# Shaping a minibinder against a winged helix-turn-helix regulator

The target is a winged helix-turn-helix transcriptional regulator from Actinomycetes, possibly a single domain of it, and the binder is a 76-residue minibinder.

Target sequence: MADLEPLTATEEAFWRALMRIVLTLPRHLHNDMVRATGLSSSEYTVIMNLSEAPNRQLRMADLASATGLSPSRTTRVVDDLENRGLVTRRTSSADARSNLAEITAQGLTKLRSAWPSHLSSVRNRVLDHVDPRTLTKAAQALEAVAAQLENDRA

Starting binder: MTKFEKAWKLLEKMIKLYKKSGKAFEAYGNFEVGLKKLGLSKEEYKKIYDEFIDYLEKNGLEALADIFKFFRKELN

In silico complex, binder last:
Amino acid sequence: MADLEPLTATEEAFWRALMRIVLTLPRHLHNDMVRATGLSSSEYTVIMNLSEAPNRQLRMADLASATGLSPSRTTRVVDDLENRGLVTRRTSSADARSNLAEITAQGLTKLRSAWPSHLSSVRNRVLDHVDPRTLTKAAQALEAVAAQLENDRA
Amino acid sequence: MTKFEKAWKLLEKMIKLYKKSGKAFEAYGNFEVGLKKLGLSKEEYKKIYDEFIDYLEKNGLEALADIFKFFRKELN
Repeated sequence: MADLEPLTATEEAFWRALMRIVLTLPRHLHNDMVRATGLSSSEYTVIMNLSEAPNRQLRMADLASATGLSPSRTTRVVDDLENRGLVTRRTSSADARSNLAEITAQGLTKLRSAWPSHLSSVRNRVLDHVDPRTLTKAAQALEAVAAQLENDRA
Repeated sequence: MTKFEKAWKLLEKMIKLYKKSGKAFEAYGNFEVGLKKLGLSKEEYKKIYDEFIDYLEKNGLEALADIFKFFRKELN
């Protein structure tokens, strides 16, 4: 601790702005998604992660990890999505005690129909407020931090 | 530029986004927003998707090809 340096004014300003974004932006994007699609944040996050997964399926435990939801919350969200025909479940061929969740054709079509509204939300909440001349540098800085966090063992 | 030339530029942009992000469905979403602005007929959509599926498979971009195959079936 003797070699710890305090934040500069610029570093402090950057950190505070980042934390304000982290604490508020997800709720705004979520609310916009619910209005556009009728899906809750958890439902959207589940089917988006399934859409990006290999074979568009994940084990329930992996889905919980990818979405940041508890196992019980993940099960409830998947139940709701399954009742709506957006997701199915089946027993894993590799482990009969594991369930795989898979996004259906209806689920992919739901995500597809939502994408224009999602893009509009990203522009309205974030990109319209950023000077285009700064975007490359801002993206590089944020990407460096994000990459380090993704590579770090937690 | 013709509609088909514009569609190919959209495909190139989508591939670039996918290679940078690893997010095939999000890259496809950006592509489709642009594609819808071209005012293509149903037959033009089918032709473009068939050509793009072939291109993506030949270039080892299977995640993107699979998305195109899925939505191609909705055009029938």

The site is mostly helical. One part includes target M48, S51 and E52, with R56 in a nearby loop. The other is formed by target A105, L108, T109, L111, R112, W115, P116 and L119.

At the start, binder helix 2 reaches from target E52 across R112 and W115 to L119, while binder helix 4 meets target A105, L108, T109 and R112. All structures and changes in binding described here are computational predictions, not experimental observations. Each design is built from and compared with the reference, the best design so far, which is initially the starting binder.

## The binder's aromatic side chains

What does F70M do to the complex?

Result: Predicted stability is about the same, so the reference stays. In binder helix 4, F70 lies against target A105 and L108, whereas methionine keeps only L108. A flexible hydrophobic chain seems to be an adequate stand-in for the ring.

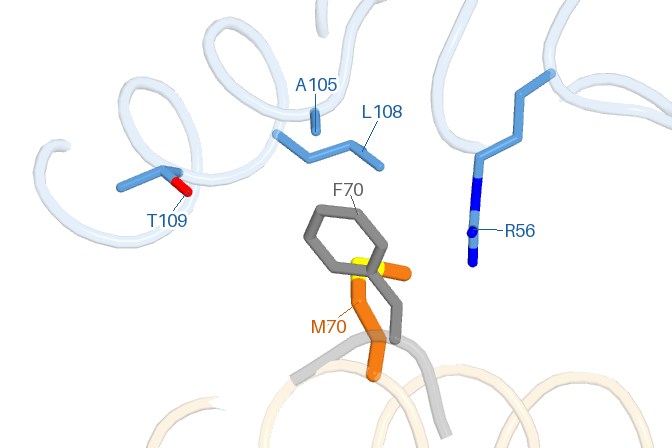
F70M beside target R56, A105, L108 and T109, with the old side chain in gray, the new one in orange and target residues in blue. Each close-up shows one of several predicted models, with close polar atoms joined by dashes; the discussion ignores those that don't recur across predictions.

What happens with E26L/F71Y, one substitution in each contacting helix?

Result: The pair is predicted to leave stability roughly unchanged and is not kept. Binder E26 rests against target M48 and W115, but leucine finds no lasting partner. Binder F71 lies against target R112, while tyrosine hydrogen-bonds to that residue's backbone and reaches W115 and P116.

The binder also shifts. Its F25 and Y28 meet target W115, and its D66 forms a salt bridge with target R112. Backbone hydrogen bonds are lost from binder A24 and F25 to target E52, and from binder G29 to target W115. These gains and losses may cancel out.

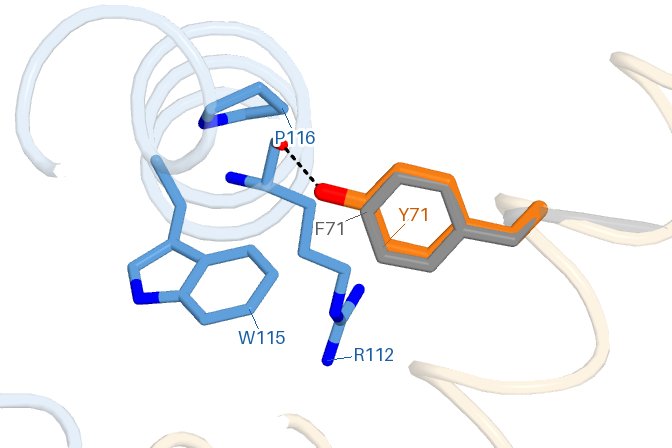
F71Y with target R112, W115 and P116, the old binder superimposed on the new pose.

How does F25S, near the start of binder helix 2, fare?

Result: It is predicted to destabilize the complex. In the reference, binder F25 makes a backbone hydrogen bond to target E52 and sets its ring against target L111 and R112. The serine design cannot be placed reliably on the target, so its contacts are unknown, but a small polar side chain probably leaves the ring's space unfilled.

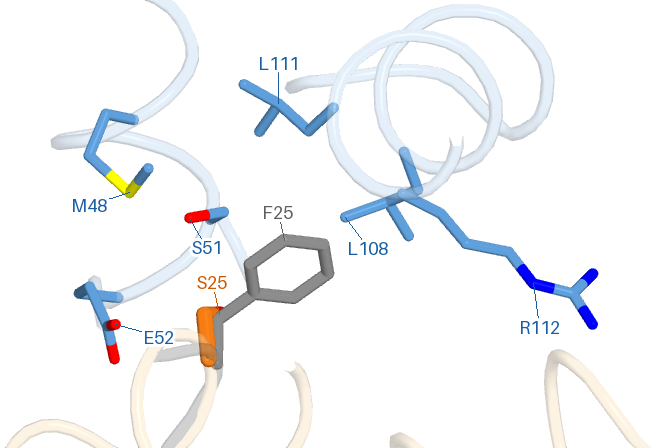
F25S overlaid on the reference pose, among target M48, S51, E52, L108, L111 and R112.

## Facing target R112 and W115

What follows when E32R/F71E rearranges the binder's charges around target R112?

Result: The complex is predicted to be less stable. Binder E32 forms a salt bridge with target R112 in the reference, and binder F71 lies against the same arginine. The new design has no dependable pose. Repulsion between arginines and loss of the ring are both plausible causes, and this pair cannot separate them.

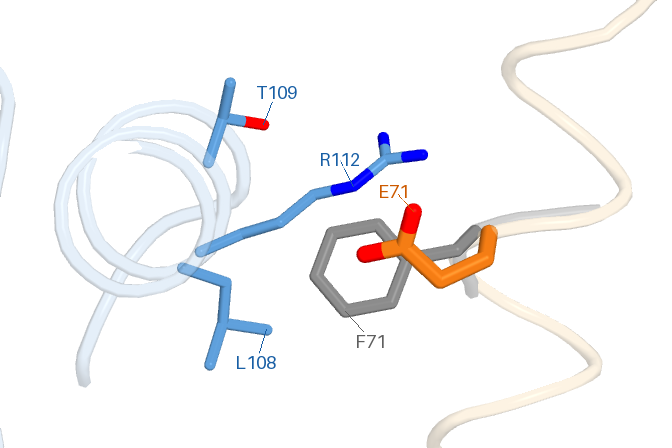
F71E overlaid on the reference pose, near target L108, T109 and R112.

What if the charge reversal has a different partner, as in E26D/E32R?

Result: This pair is also predicted to destabilize the complex. Aspartate shortens the binder side chain that reaches target M48 and W115, while arginine again replaces an acidic partner of target R112. The binder's placement is too uncertain to show new contacts. E32R is a suspect because both pairs share it, though neither isolates it.

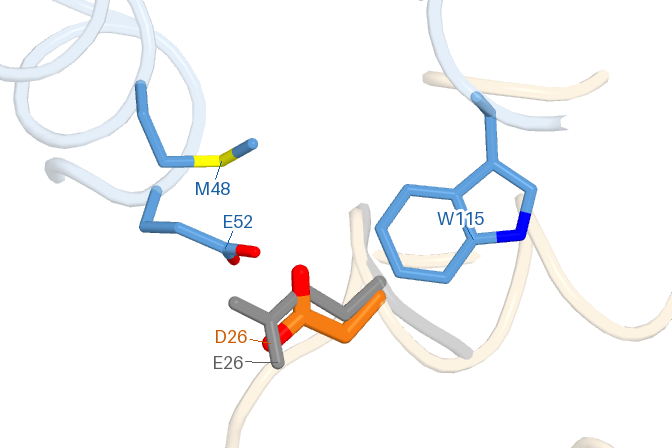
E26D overlaid on the reference pose, with target M48, E52 and W115.

What does E32A do on its own?

Result: Alanine is predicted to destabilize the complex. No trustworthy pose emerges, but a methyl group cannot form the salt bridge to target R112 and offers it little surface. Since no positive charge is added, losing the glutamate seems costly in itself in this reference.

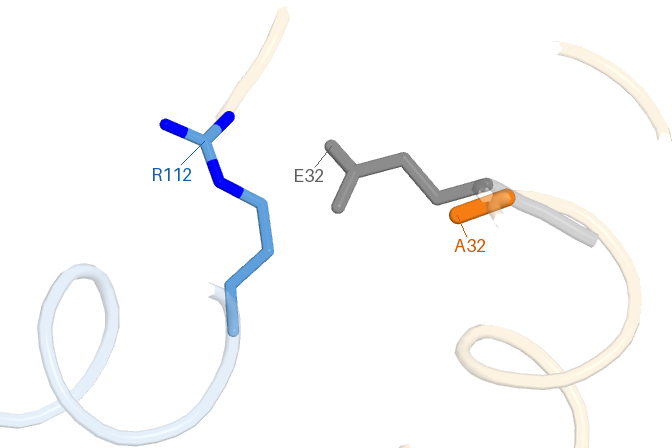
E32A next to target R112.

How does N30L/F71Q fare, making one binder position hydrophobic and another polar?

Result: The prediction is a destabilized complex. In the reference, binder N30 touches target W115 and binder F71 touches target R112. Where the replacements sit is unresolved. Glutamine lacks the flat ring that can lie along an arginine, but either substitution could be responsible.

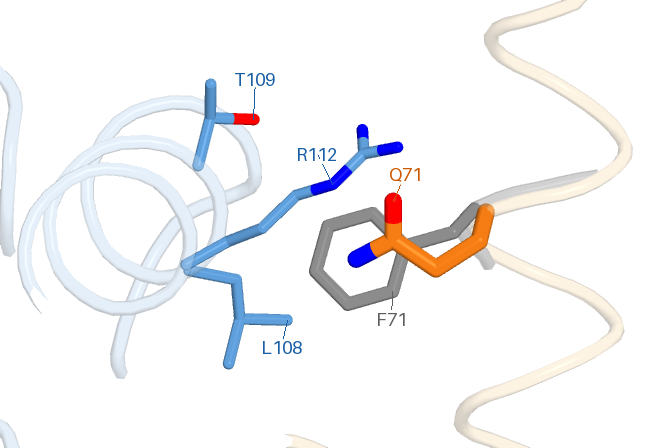
F71Q overlaid on the reference pose, beside target L108, T109 and R112.

## Between target E52 and R112

What comes of K23N, in the loop leading into binder helix 2?

Result: The substitution is predicted to destabilize the complex. Binder K23 leans on target E52, and the asparagine design has no clear binding arrangement. Lysine's length and positive charge may suit this acidic neighbor, although the two form no salt bridge in the reference.

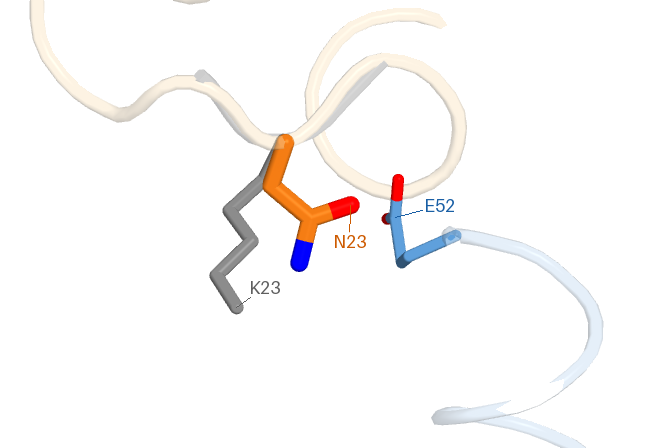
K23N overlaid on the reference pose, next to target E52.

What about F71L, which keeps the binder position hydrophobic?

Result: Leucine is predicted to destabilize the complex, so the starting binder remains the reference. The ring that lies against target R112 is gone, and the design cannot be positioned with confidence. Hydrophobicity alone appears insufficient here. A preference for an aromatic ring would also fit the tyrosine, glutamate and glutamine designs.

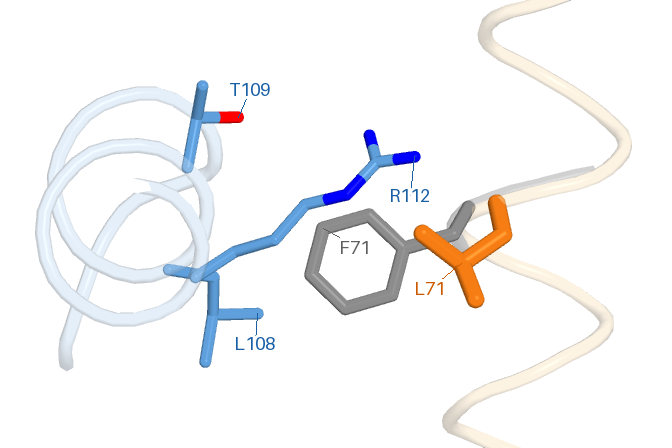
F71L overlaid on the reference pose, with target L108, T109 and R112.

What happens when A63K places a lysine on binder helix 4?

Result: It is predicted to stabilize the complex, and this design becomes the reference. Binder A63 has no persistent contact with the target. Lysine reaches target E52, forming a salt bridge with its side chain and a hydrogen bond with its backbone. That added link apparently outweighs the loss of contact between binder N30 and target W115.

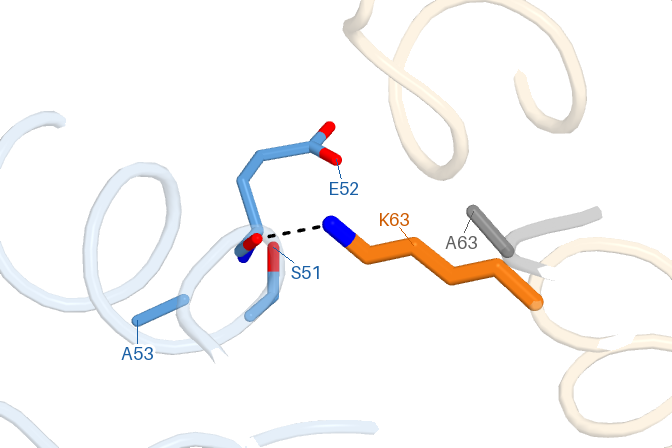
A63K with target S51, E52 and A53.

With K63 in place, what does G29L do in binder helix 2?

Result: This substitution is predicted to stabilize the complex greatly, and the reference now carries G29L/A63K. Binder G29 offers only a backbone hydrogen bond to target W115, whereas leucine nestles against both R112 and W115. Binder E26 gains a backbone hydrogen bond to target E52 but leaves M48, and binder F25 loses contact with target R112.

Leucine probably fills space that glycine leaves empty, covering nonpolar parts of the arginine and tryptophan. It also favors helices more than glycine does, which may steady helix 2.

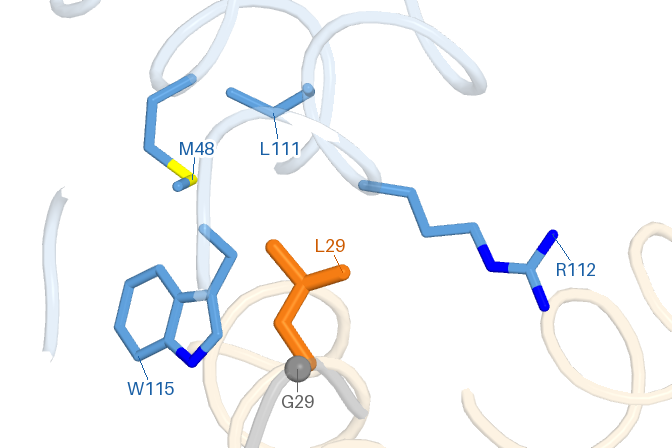
G29L among target M48, L111, R112 and W115.

## The interface rim and the chain ends

How does this reference respond to K23N/F70L?

Result: The pair is predicted to destabilize the complex severely and is dropped. Binder N23 still touches target E52. Binder L70 only grazes target R56 and L108, where phenylalanine sits against A105 and L108, and binder E74 loses its hydrogen bond to target T109. Looser packing along helix 4 may contribute, but K23N is unfavorable alone in the starting binder, so the loss cannot be assigned to F70L.

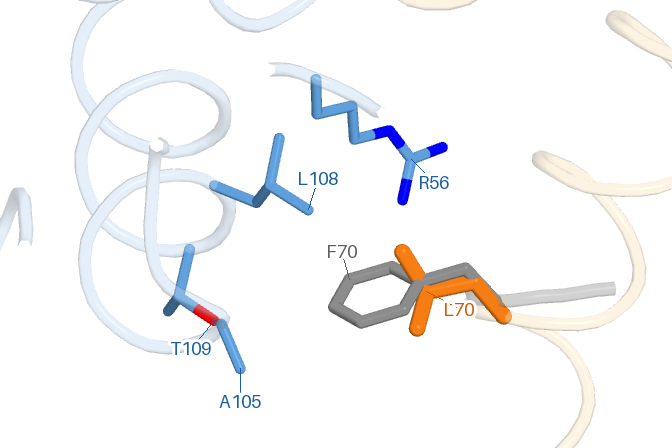
F70L beside target R56, A105, L108 and T109.

What is the effect of N30H/E74V?

Result: Little changes in predicted stability, and the reference stands. Binder N30 only brushes target W115 and L119, while histidine settles against W115. Valine gives up binder E74's hydrogen bond to target T109 and salt bridge to R112. In possible compensation, binder Y28 lies against and hydrogen-bonds to target R112, and binder F71 meets target L108.

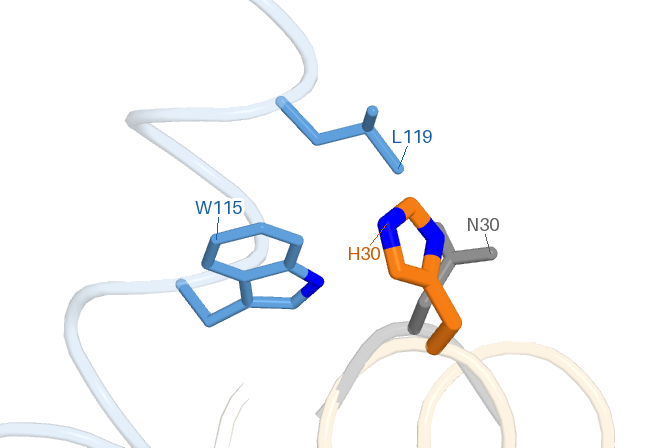
N30H with target W115 and L119.

What does M1P do at the binder's N-terminus?

Result: It is predicted to be essentially neutral and is not carried forward. Neither methionine nor proline holds a contact with the target from this loop, which probably explains the indifference.

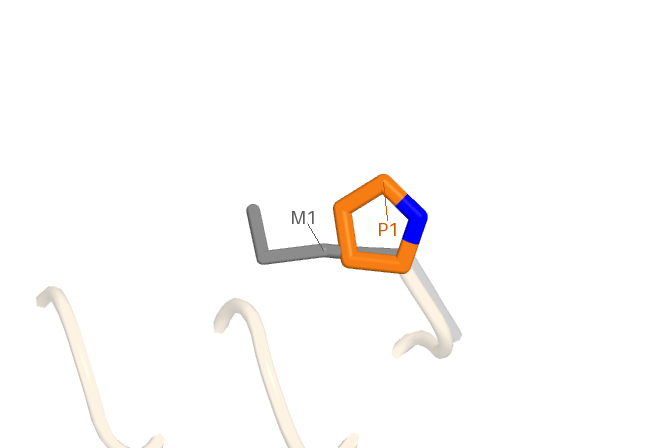
M1P, with no target residue near enough to draw.

What happens when E32D/E74L changes both of the binder's salt-bridge partners for target R112?

Result: Together they are predicted to stabilize the complex, and both join the reference. Binder D32 still touches target R112 but forms no salt bridge. Binder L74 merely skims target T109, losing the glutamate's hydrogen bond and salt bridge. Meanwhile, binder Y28 gains packing and a hydrogen bond with target R112, and binder N30 returns to target W115.

Exposed salt bridges often contribute little because water competes for the charges, so the exchange may be worthwhile. Yet Y28 makes the same contacts in N30H/E74V without a predicted gain. The contacts therefore do not fully explain this outcome, and neither substitution can be credited alone.

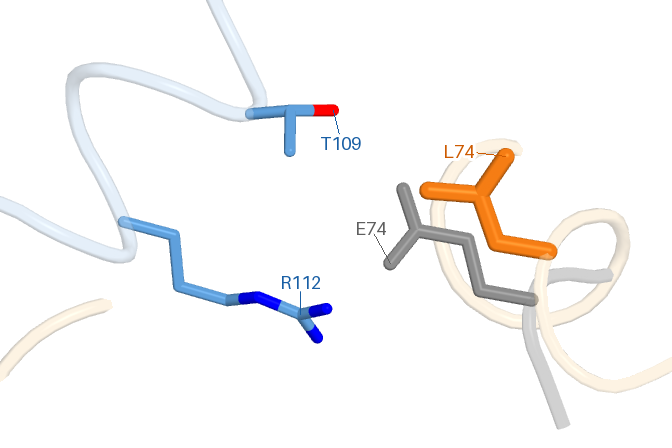
E74L beside target T109 and R112.

What does N76D do at the binder's C-terminus?

Result: Predicted stability stays about level, so N76 is retained. Neither side chain engages the target in a lasting way, and the added charge seems too remote to matter.

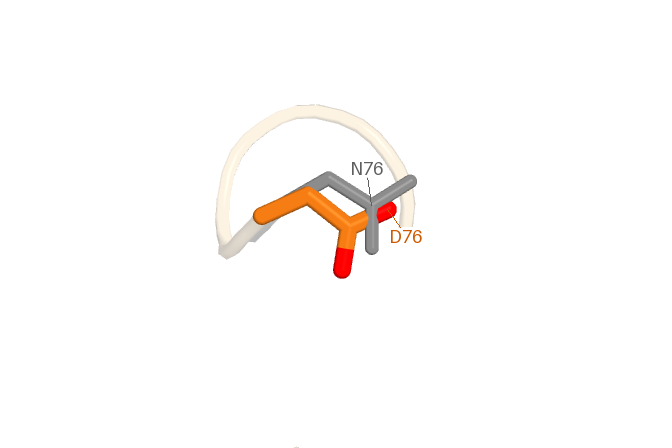
N76D, with no target residue within drawing range.

## The whole interface

The best design overall carries G29L/E32D/A63K/E74L. It is predicted to form a far more stable complex than the starting binder, and its interface is modelled with confidence.

Final binder: MTKFEKAWKLLEKMIKLYKKSGKAFEAYLNFDVGLKKLGLSKEEYKKIYDEFIDYLEKNGLEKLADIFKFFRKLLN

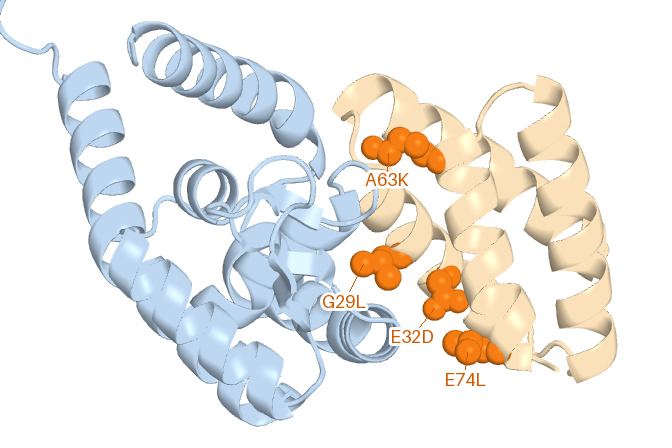
The final complex, with the target in pale blue, the binder in pale orange and the side chains of G29L/E32D/A63K/E74L as orange spheres.

The predictions favor a binder that surrounds target R112 and its neighbors with hydrophobic and aromatic side chains. Leucine at binder position 29, against target R112 and W115, brings the largest predicted gain. Binder F25 ends up against target S51, L108 and L111, and binder F71 against L108 and R112. Both positions appear to want a ring. Binder position 70 accepts phenylalanine or methionine, while binder Y28 and V33 contact target R112 and L119 respectively but remain untested.

Near target E52, the predictions favor lysine at binder positions 23 and 63, alongside backbone hydrogen bonds from binder A24, F25 and E26. In the final model, binder K63 keeps its hydrogen bond to the target E52 backbone, though not the salt bridge. Binder position 32 does best with an acidic residue, even without a salt bridge, and position 74 can be hydrophobic, as leucine is alongside D32.

On the binder, the predictions argue against serine at 25, glycine at 29, asparagine at 23, alanine at 32 and leucine at 71. Arginine at 32, glutamate or glutamine at 71, aspartate at 26 and leucine at 30 or 70 also warrant caution, although each appears only in combination with another substitution.